# Nanobody replacements against a Chromatiaceae acyl carrier protein

The site on this acyl carrier protein from Chromatiaceae is a mostly helical surface where methionine, leucine and isoleucine lie among polar and acidic side chains. A binder has to cover the greasy groups without burying their polar neighbours unpaired. The binder here is a 123-residue nanobody (VHH). All structures and binding effects on this page are computed predictions, not measurements.

Target sequence: MPDLDPILLRTLKLSDPAQLEGLRLGDIPTWDSLSHMELILAIETAYDLRLSGDEIADMTSITAIRALISAKIGAAAG

Starting nanobody: QVQLVESGGGLVQAGGSLRLSCAASGATFGLDTITWFRQAPGKEREFVAAVDFPGGTLTYLPSVKGRFTISRDNAKNTVYLQMSSLKPEDTAVYYCGGLEIDRSPPPRPYIYWGQGTQVTVSS

Folding the sequences together gives this model.
């Protein structure tokens, strides 16, 4: 099971998982349009997923991303 | 609705050059970034190059830096990927993708993908 935190930290150029707490798209300069596209690609690759446009539009915070991935993995497992 | 259409792919000998185009069209155009990706059969999709429109920042995959150049023609809403010194390892389907962030609170990212254009580099 791939760990989401290393992907988030690498893509957003952060070093400590605590920095992810409460973080939203646009809160820090390293989370911009390019890094968001890189994040989408890294997630799809790591989890072997295809994210829809509607799912991507809801990827607006770390909390939302964790919830989306958890739901996608749970649906695939069920 | 934004549409992205790639063109310019084809068969070329190693050492050769190709120029790919990513033309953007549709009722709403306001992309924040256009990015080239590639995927070879049985391999992961791989970032190649990107341009952001607000700052004009260019970013490249290290293995293509110096060989590929991304550029834009704002009048034609088109982004180009000039590929030079091509290698068989560059063989892949090349896709452009675009991201638009709607800045209305809360910000929402919208993604658009092209259908891909095949690049084949023979040795």
């Amino acid at each position: 099971m791939p760990d989401l935190d290393p992907i988030l930290l690498r893509t957003l150029k952060l070093s400590d998982p605590a920095q992810l707490e409460g973080l939203r798209l646009g809160d820090i300069p390293t989370w911009d349009s390019l890094s968001h596209m890189e994040l989408i690609l890294a997630i799809e690759t790591a989890y072997d997923l295809r994210l829809s446009g509607d799912e991507i539009a809801d990827m607006t915070s770390i909390t939302a991303i964790r919830a989306l991935i958890s739901a996608k993995i749970g649906a695939a497992a069920g | 609705q934004v549409q992205l259409v790639e063109s310019g792919g084809g068969l070329v000998q190693a050492g050769g050059s190709l120029r790919l185009s990513c033309a953007a069209s549709g009722a709403t155009f306001g992309l924040d970034t256009i990015t080239w990706f590639r995927q070879a059969p049985g391999k992961e999709r791989e970032f190649v190059a990107a341009v952001d429109f607000p700052g004009g920042t260019l970013t490249y995959l290290p293995s293509v830096k110096g060989r590929f150049t991304i550029s834009r023609d704002n009048a034609k809403n088109t982004v180009y990927l000039q590929m030079s010194s091509l290698k068989p390892e560059d063989t892949a389907v090349y896709y452009c993708g675009g991201l638009e962030i709607d800045r209305s609170p809360p910000p929402r990212p919208y993604i658009y993908w092209g259908q891909g254009t095949q690049v084949t580099v023979s040795s």

Numbering is sequential along each chain and follows no antibody scheme. Target residues are always labelled as such, and all others belong to the nanobody. Each round is compared with the baseline, the best design up to that point.

Round 1. The replacements are T59V in CDR2 and P109E in CDR3. T59 rests against target L34, while P109 contacts target L25, H36, I56 and A57 and shares a backbone hydrogen bond with that alanine. For binding to the target, the pair is predicted to be detrimental. The variant has no reliable docked arrangement. A carboxylate may be costly among largely nonpolar neighbours, though the valine could also contribute.

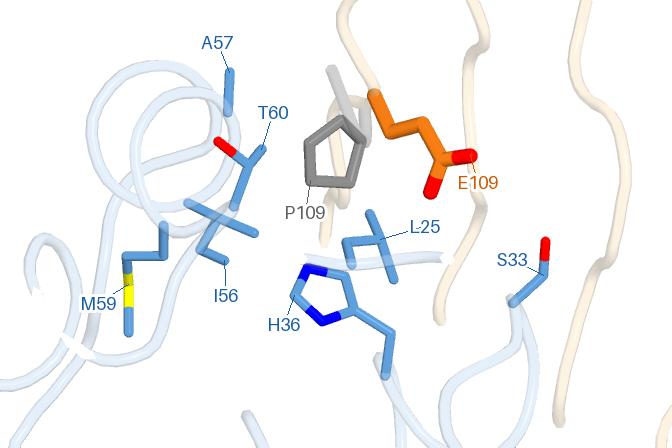
P109E near target L25, H36, I56 and A57, with the old side chain gray, the new one orange and target residues blue. In every panel, a dashed line is a polar contact in that particular model; some don't hold up in repeat predictions, and the text doesn't count them.

Round 2. R108L and P109T alter adjacent CDR3 residues. R108 lies against target A57 and forms a salt bridge with target D58, and P109 sits between target L25 and A57. The variant is predicted to bind worse. Its placement is uncertain. Leucine cannot keep the salt bridge, which is a plausible cost, but its effect cannot be separated from the threonine's.

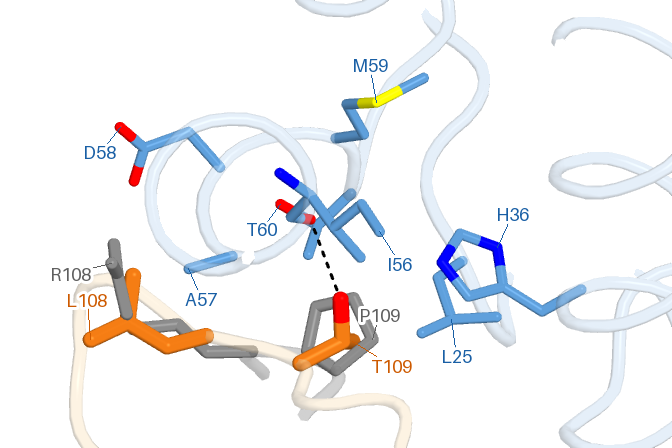
R108L and P109T near target L25, H36, A57 and D58.

Round 3. G98F and L99H fall early in CDR3. G98 only grazes target M37, whereas L99 fits against target S33, H36 and M37. For this variant, the modelled interface binds worse. No dependable complex emerges. Histidine brings polar atoms to a spot that leucine covers with hydrocarbon, and phenylalanine adds a ring where there was no side chain, so either could disturb the fit.

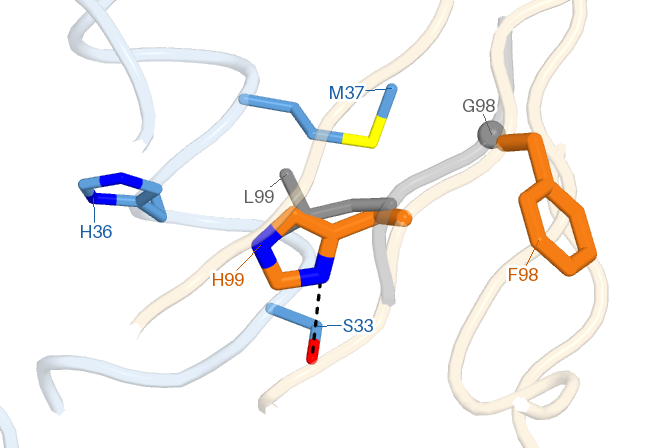
G98F and L99H beside target S33, H36 and M37.

Round 4. This round pairs T35L in CDR1 with L99T. Both original residues touch target M37, and L99 also reaches target S33 and H36. The predicted verdict is destabilizing for binding. The new contacts cannot be read with confidence. Enlarging one neighbour of the methionine while shrinking another may spoil the shape that receives it.

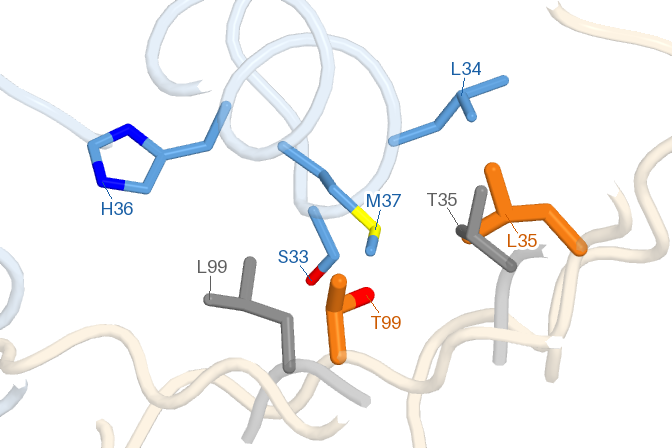
T35L and L99T around target S33, H36 and M37.

Round 5. T35Y comes with G98A. T35 contacts target M37, and G98 lies just within reach of it. Against the baseline, predicted binding is weaker. The nanobody finds no well-defined position on the target. Tyrosine may be too large for the space beside the methionine, although losing glycine's backbone freedom could matter too.

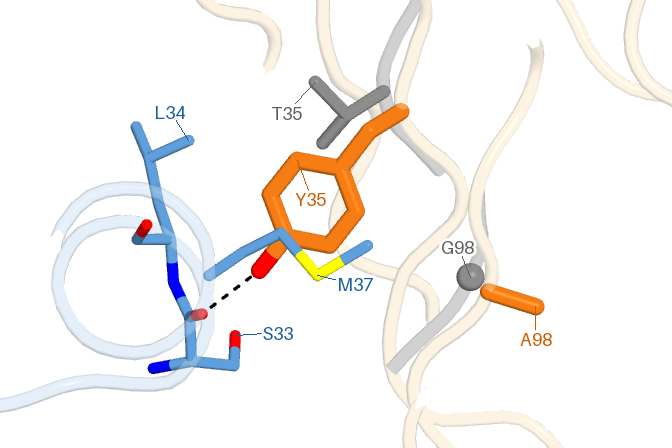
T35Y and G98A near target S33, L34 and M37.

Round 6. T35K and L99V again change the residues flanking target M37. For binding, the combination is computed to be detrimental. The docking is too uncertain to interpret. Lysine would put a charge next to a nonpolar side chain, and valine has less reach than leucine toward target S33 and H36.

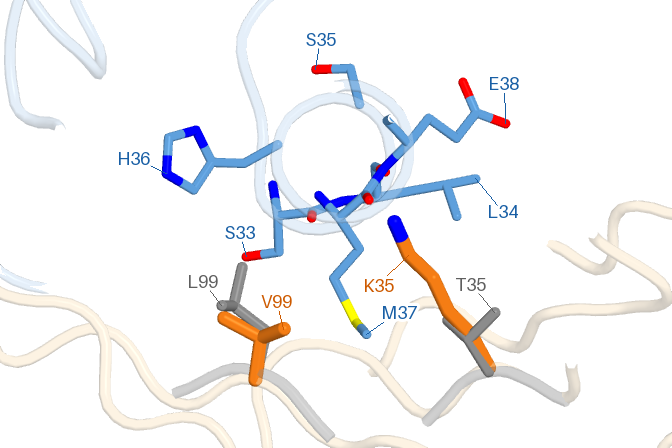
T35K and L99V near target S33, H36 and M37, with the variant laid onto the earlier design's pose.

Round 7. L99I and Y110N are both in CDR3. L99 meets target S33, H36 and M37, and Y110 leans on target A57. The variant probably binds worse, according to the prediction. It yields no trustworthy complex. Isoleucine keeps leucine's size and greasiness but branches nearer the backbone, so shape may matter at 99, unless the lost tyrosine ring is responsible.

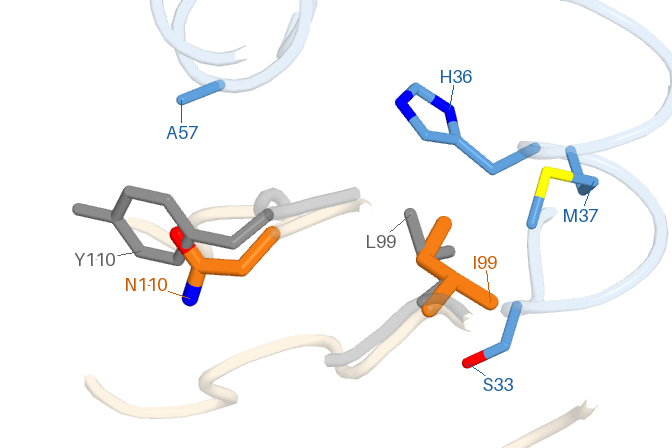
L99I and Y110N with target S33, H36, M37 and A57.

Round 8. I101M and P109L replace CDR3 residues that both touch target L25. I101 also contacts target S33, and P109 contacts target H36, I56 and A57. The resulting interface is expected to bind worse. Its geometry is unresolved. Both new side chains are nonpolar, which suggests that hydrophobicity alone is not enough here.

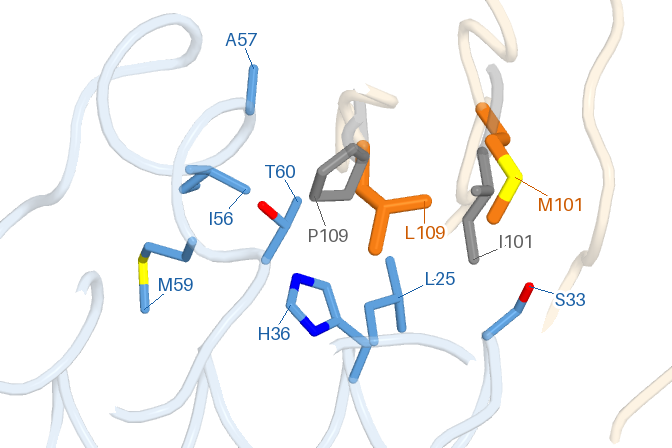
I101M and P109L near target L25, S33, H36 and I56.

Round 9. P109Y is made alone, at the proline that contacts target L25, H36, I56 and A57. The predicted verdict is neutral for binding, and the starting design remains the baseline. Tyrosine keeps target L25 and H36 but loses target I56 and A57, including the backbone hydrogen bond. Framework F47 gains target L34, while T33 and I101 leave target S33 and the salt bridge from R45 to target E44 opens. Proline is evidently dispensable, and a large ring can be accommodated with some rearrangement.

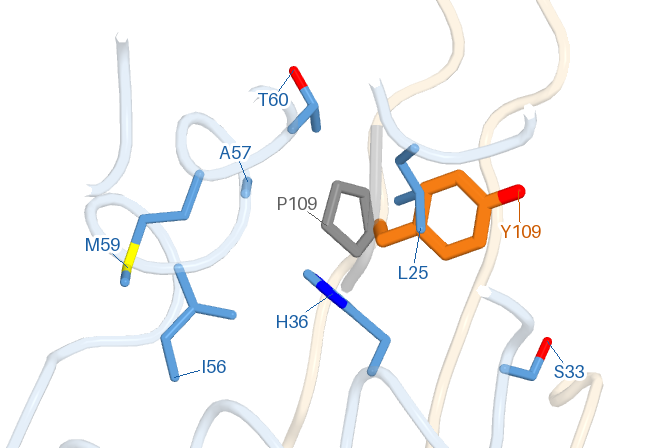
P109Y beside target L25, H36, I56 and A57.

Round 10. G97R and L99F sit at the base of CDR3. G97 brushes target M37, and L99 lies against it and target S33 and H36. Relative to the baseline, computed binding is weaker. No convincing binding mode is found. Both replacements add bulk near the methionine and one adds charge, so crowding or charge burial is a reasonable guess.

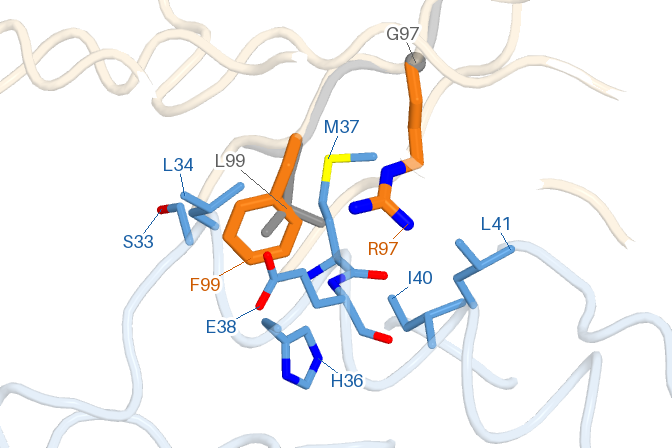
G97R and L99F near target H36, M37 and L41, with the variant laid onto the earlier design's pose.

Round 11. The replacements are G55K in CDR2 and P107L in CDR3. G55 has no consistent target contact, and P107 only skims target L25 and T60. For binding, the pair is predicted to be beneficial, and it becomes the baseline. K55 forms a salt bridge with target D32 and L107 settles against target L25, while R108 slips off target A57. Each new side chain suits its partner, so either or both may supply the gain.

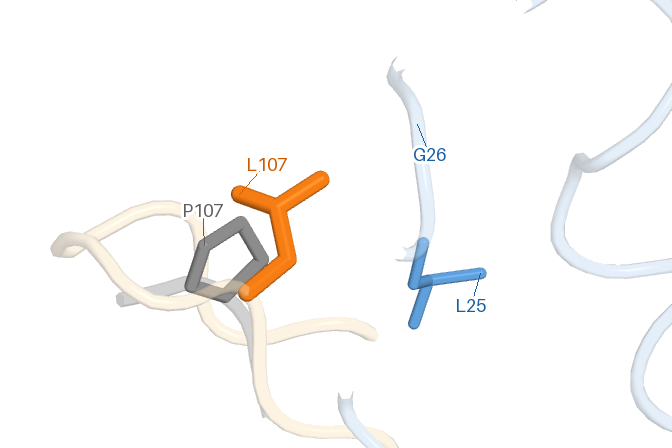
P107L next to target L25 and G26.

Round 12. D32H changes the nanobody's own D32, in CDR1, which touches target S33. The variant is predicted to bind worse. Histidine still touches that serine, so the contacts do not explain the decline.

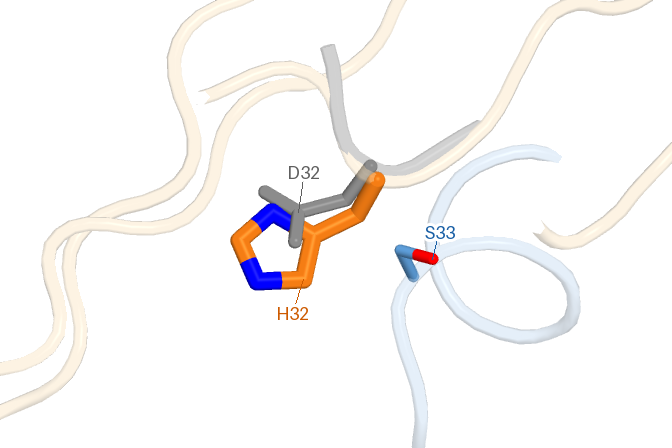
D32H beside target S33.

Round 13. T33L and T35S are both in CDR1. In the current baseline, T33 contacts target S33 and L34, and T35 contacts target M37. The modelled interface binds better, and both replacements are carried forward. L33 keeps the threonine's partners and extends to target M37, which S35 now scarcely reaches. F47 and A50 gain target L34, and F37 gains target E38. The salt bridges from R45 and K55 are lost, as is the contact between L99 and target H36. Better nonpolar coverage of target L34 and M37 may outweigh those losses, though neither replacement is tested alone.

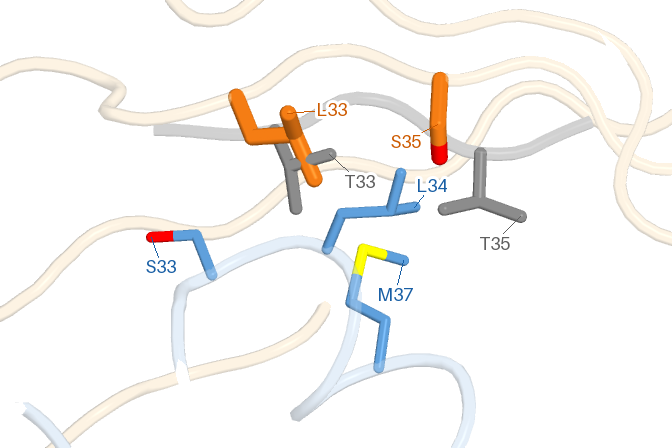
T33L and T35S against target S33, L34 and M37.

Round 14. S35N is combined with I111L in CDR3. S35 is at the edge of contact with target M37, and I111 lies against target M37, I40 and I56. The computed verdict is neutral for binding, so the baseline stands. L111 keeps the same partners and N35 reaches the methionine. D32 gains a hydrogen bond to target S33 and R45 regains its salt bridge, but D52 approaches the like-charged target D32. F37, A50 and L99 lose target E38, L34 and M37, respectively. The gains and losses seem to cancel.

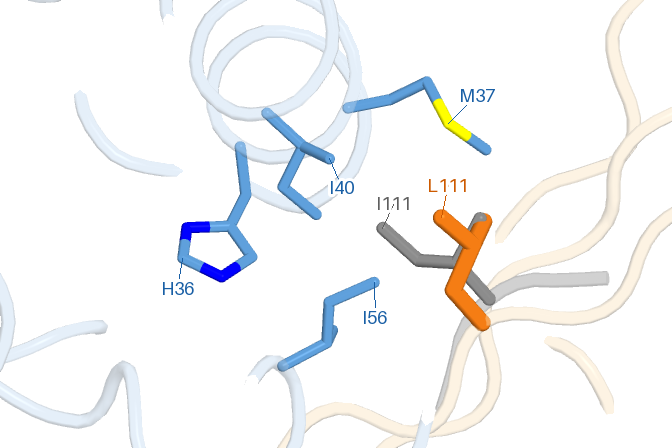
I111L among target M37, I40 and I56.

Round 15. P109A is made alone. In this baseline the proline touches target L25, H36, A57 and T60, without its original backbone hydrogen bond. Against the baseline, predicted binding is far stronger, and the variant takes its place. Alanine gives up the ring's contacts but restores the backbone hydrogen bond with target A57. L107 gains a hydrogen bond from its backbone to target T60, I101 meets target L25, and L99 regains target H36. A small residue free of proline's constraint probably lets the whole loop seat better, which the bulky tyrosine did not achieve in the earlier baseline.

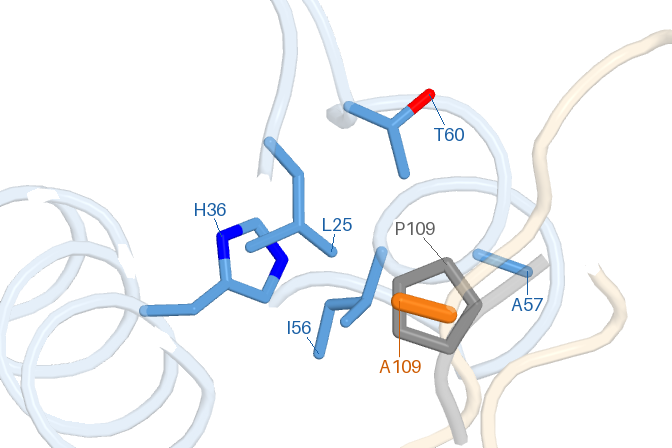
P109A near target L25, H36, A57 and T60.

Round 16. F29S and I34M change CDR1 residues that have no regular contact with the target. For binding, the pair is expected to be neutral, and it is not adopted. Neither new residue engages the target, while F37 gains target M37 and L99 loses target H36. The small effect is consistent with both positions lying outside the interface.

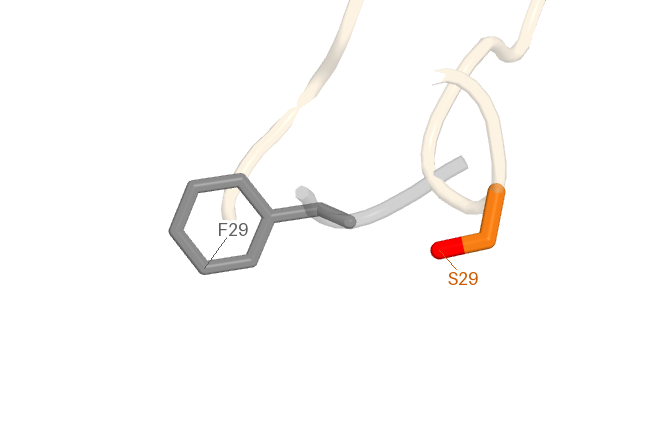
F29S, with the old binder laid onto the new pose and no target residue close enough to draw.

Round 17. T59F is paired with A109F. T59 rests on target L34, and A109 shares its backbone hydrogen bond with target A57. The variant is predicted to bind far worse. It has no credible docked structure. Phenylalanine may undo the close seating that alanine allows, but tyrosine was tolerated at 109 in the starting design, so the ring at 59 may share the blame.

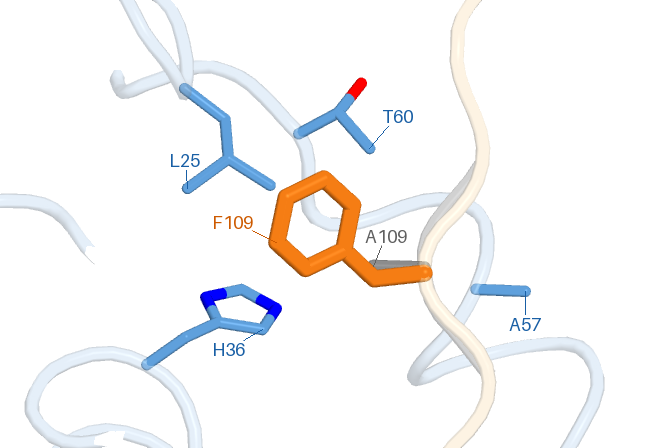
A109F near target L25, H36, A57 and T60.

Round 18. G98R and Y110D introduce opposite charges into CDR3. G98 is marginally in touch with target M37, and Y110 lies on target A57. The computed interface binds worse. R98 remains peripheral, and D110 hardly reaches target A57. R108 loses that alanine too, and L99 loses target H36, although F37 gains target M37 and K55 pairs with target D32 again. Reduced cover over target A57 is a plausible cause, without the arginine being ruled out.

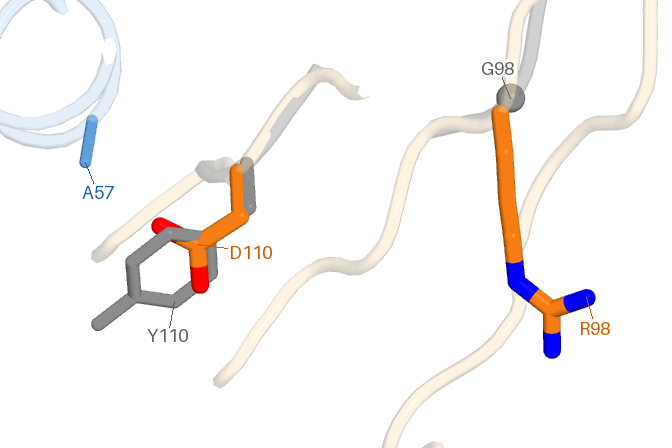
Y110D and G98R, with target A57.

Round 19. S35T restores the original threonine, alongside T59M. S35 has only glancing contact with target M37, and T59 touches target L34. The predicted verdict is neutral for binding, and the baseline is retained. T35 meets the methionine again and M59 stays on the leucine, which F37 also reaches, while L99 loses target H36. The result hints that L33 matters more than S35 in round 13, though M59 clouds the comparison.

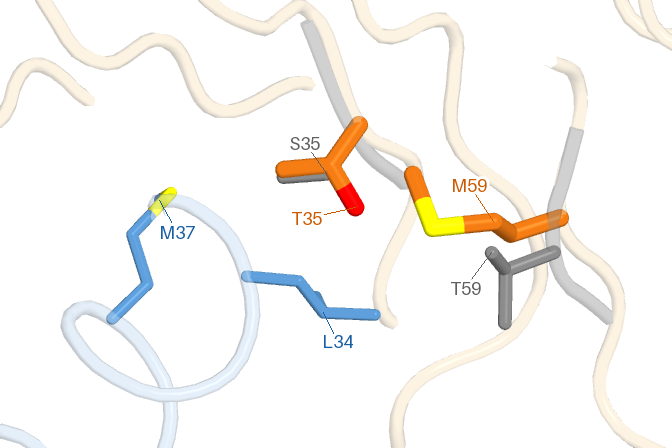
S35T and T59M beside target L34 and M37.

The best design overall is that of round 15, carrying T33L, T35S, G55K, P107L and P109A. Its modelled interface is confident, and its predicted binding is far better than the starting nanobody's.

Final sequence: QVQLVESGGGLVQAGGSLRLSCAASGATFGLDLISWFRQAPGKEREFVAAVDFPKGTLTYLPSVKGRFTISRDNAKNTVYLQMSSLKPEDTAVYYCGGLEIDRSPPLRAYIYWGQGTQVTVSS

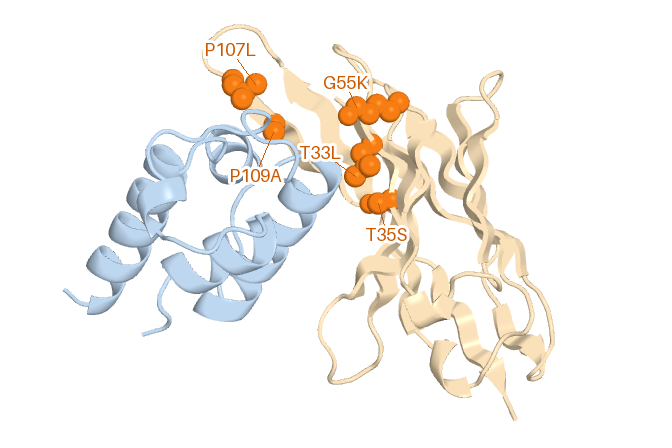
The whole final complex, with the target pale blue, the nanobody pale orange and side chains that differ from the start as orange spheres.

The predictions favor nonpolar cover over the target's helical patch. L33, L99, I111 and W113 surround target M37, while L33, F47, A50 and T59 meet target L34, and F37 and W113 cover target L41. Leucine is the safest choice at 99, since every alternative fares worse, though always with a second replacement. Position 111 appears to accept isoleucine or leucine. Position 35 suits small polar residues such as serine, threonine or asparagine, and variants with leucine, tyrosine or lysine there all decline.

Along target A57 to T60, the predictions favor a closely seated CDR3 backbone, and alanine at 109 is the clearest single gain. It works alongside L107 at target T60, I101 at target L25, Y110 over target A57 and R108 paired with target D58. The salt bridges from R45 and K55 are absent from the best design and appear optional. The changes to avoid are histidine at 32 and, on the weaker evidence of paired replacements, loss of the Y110 ring, larger residues at glycines 97 and 98, and a return to bulk at 109.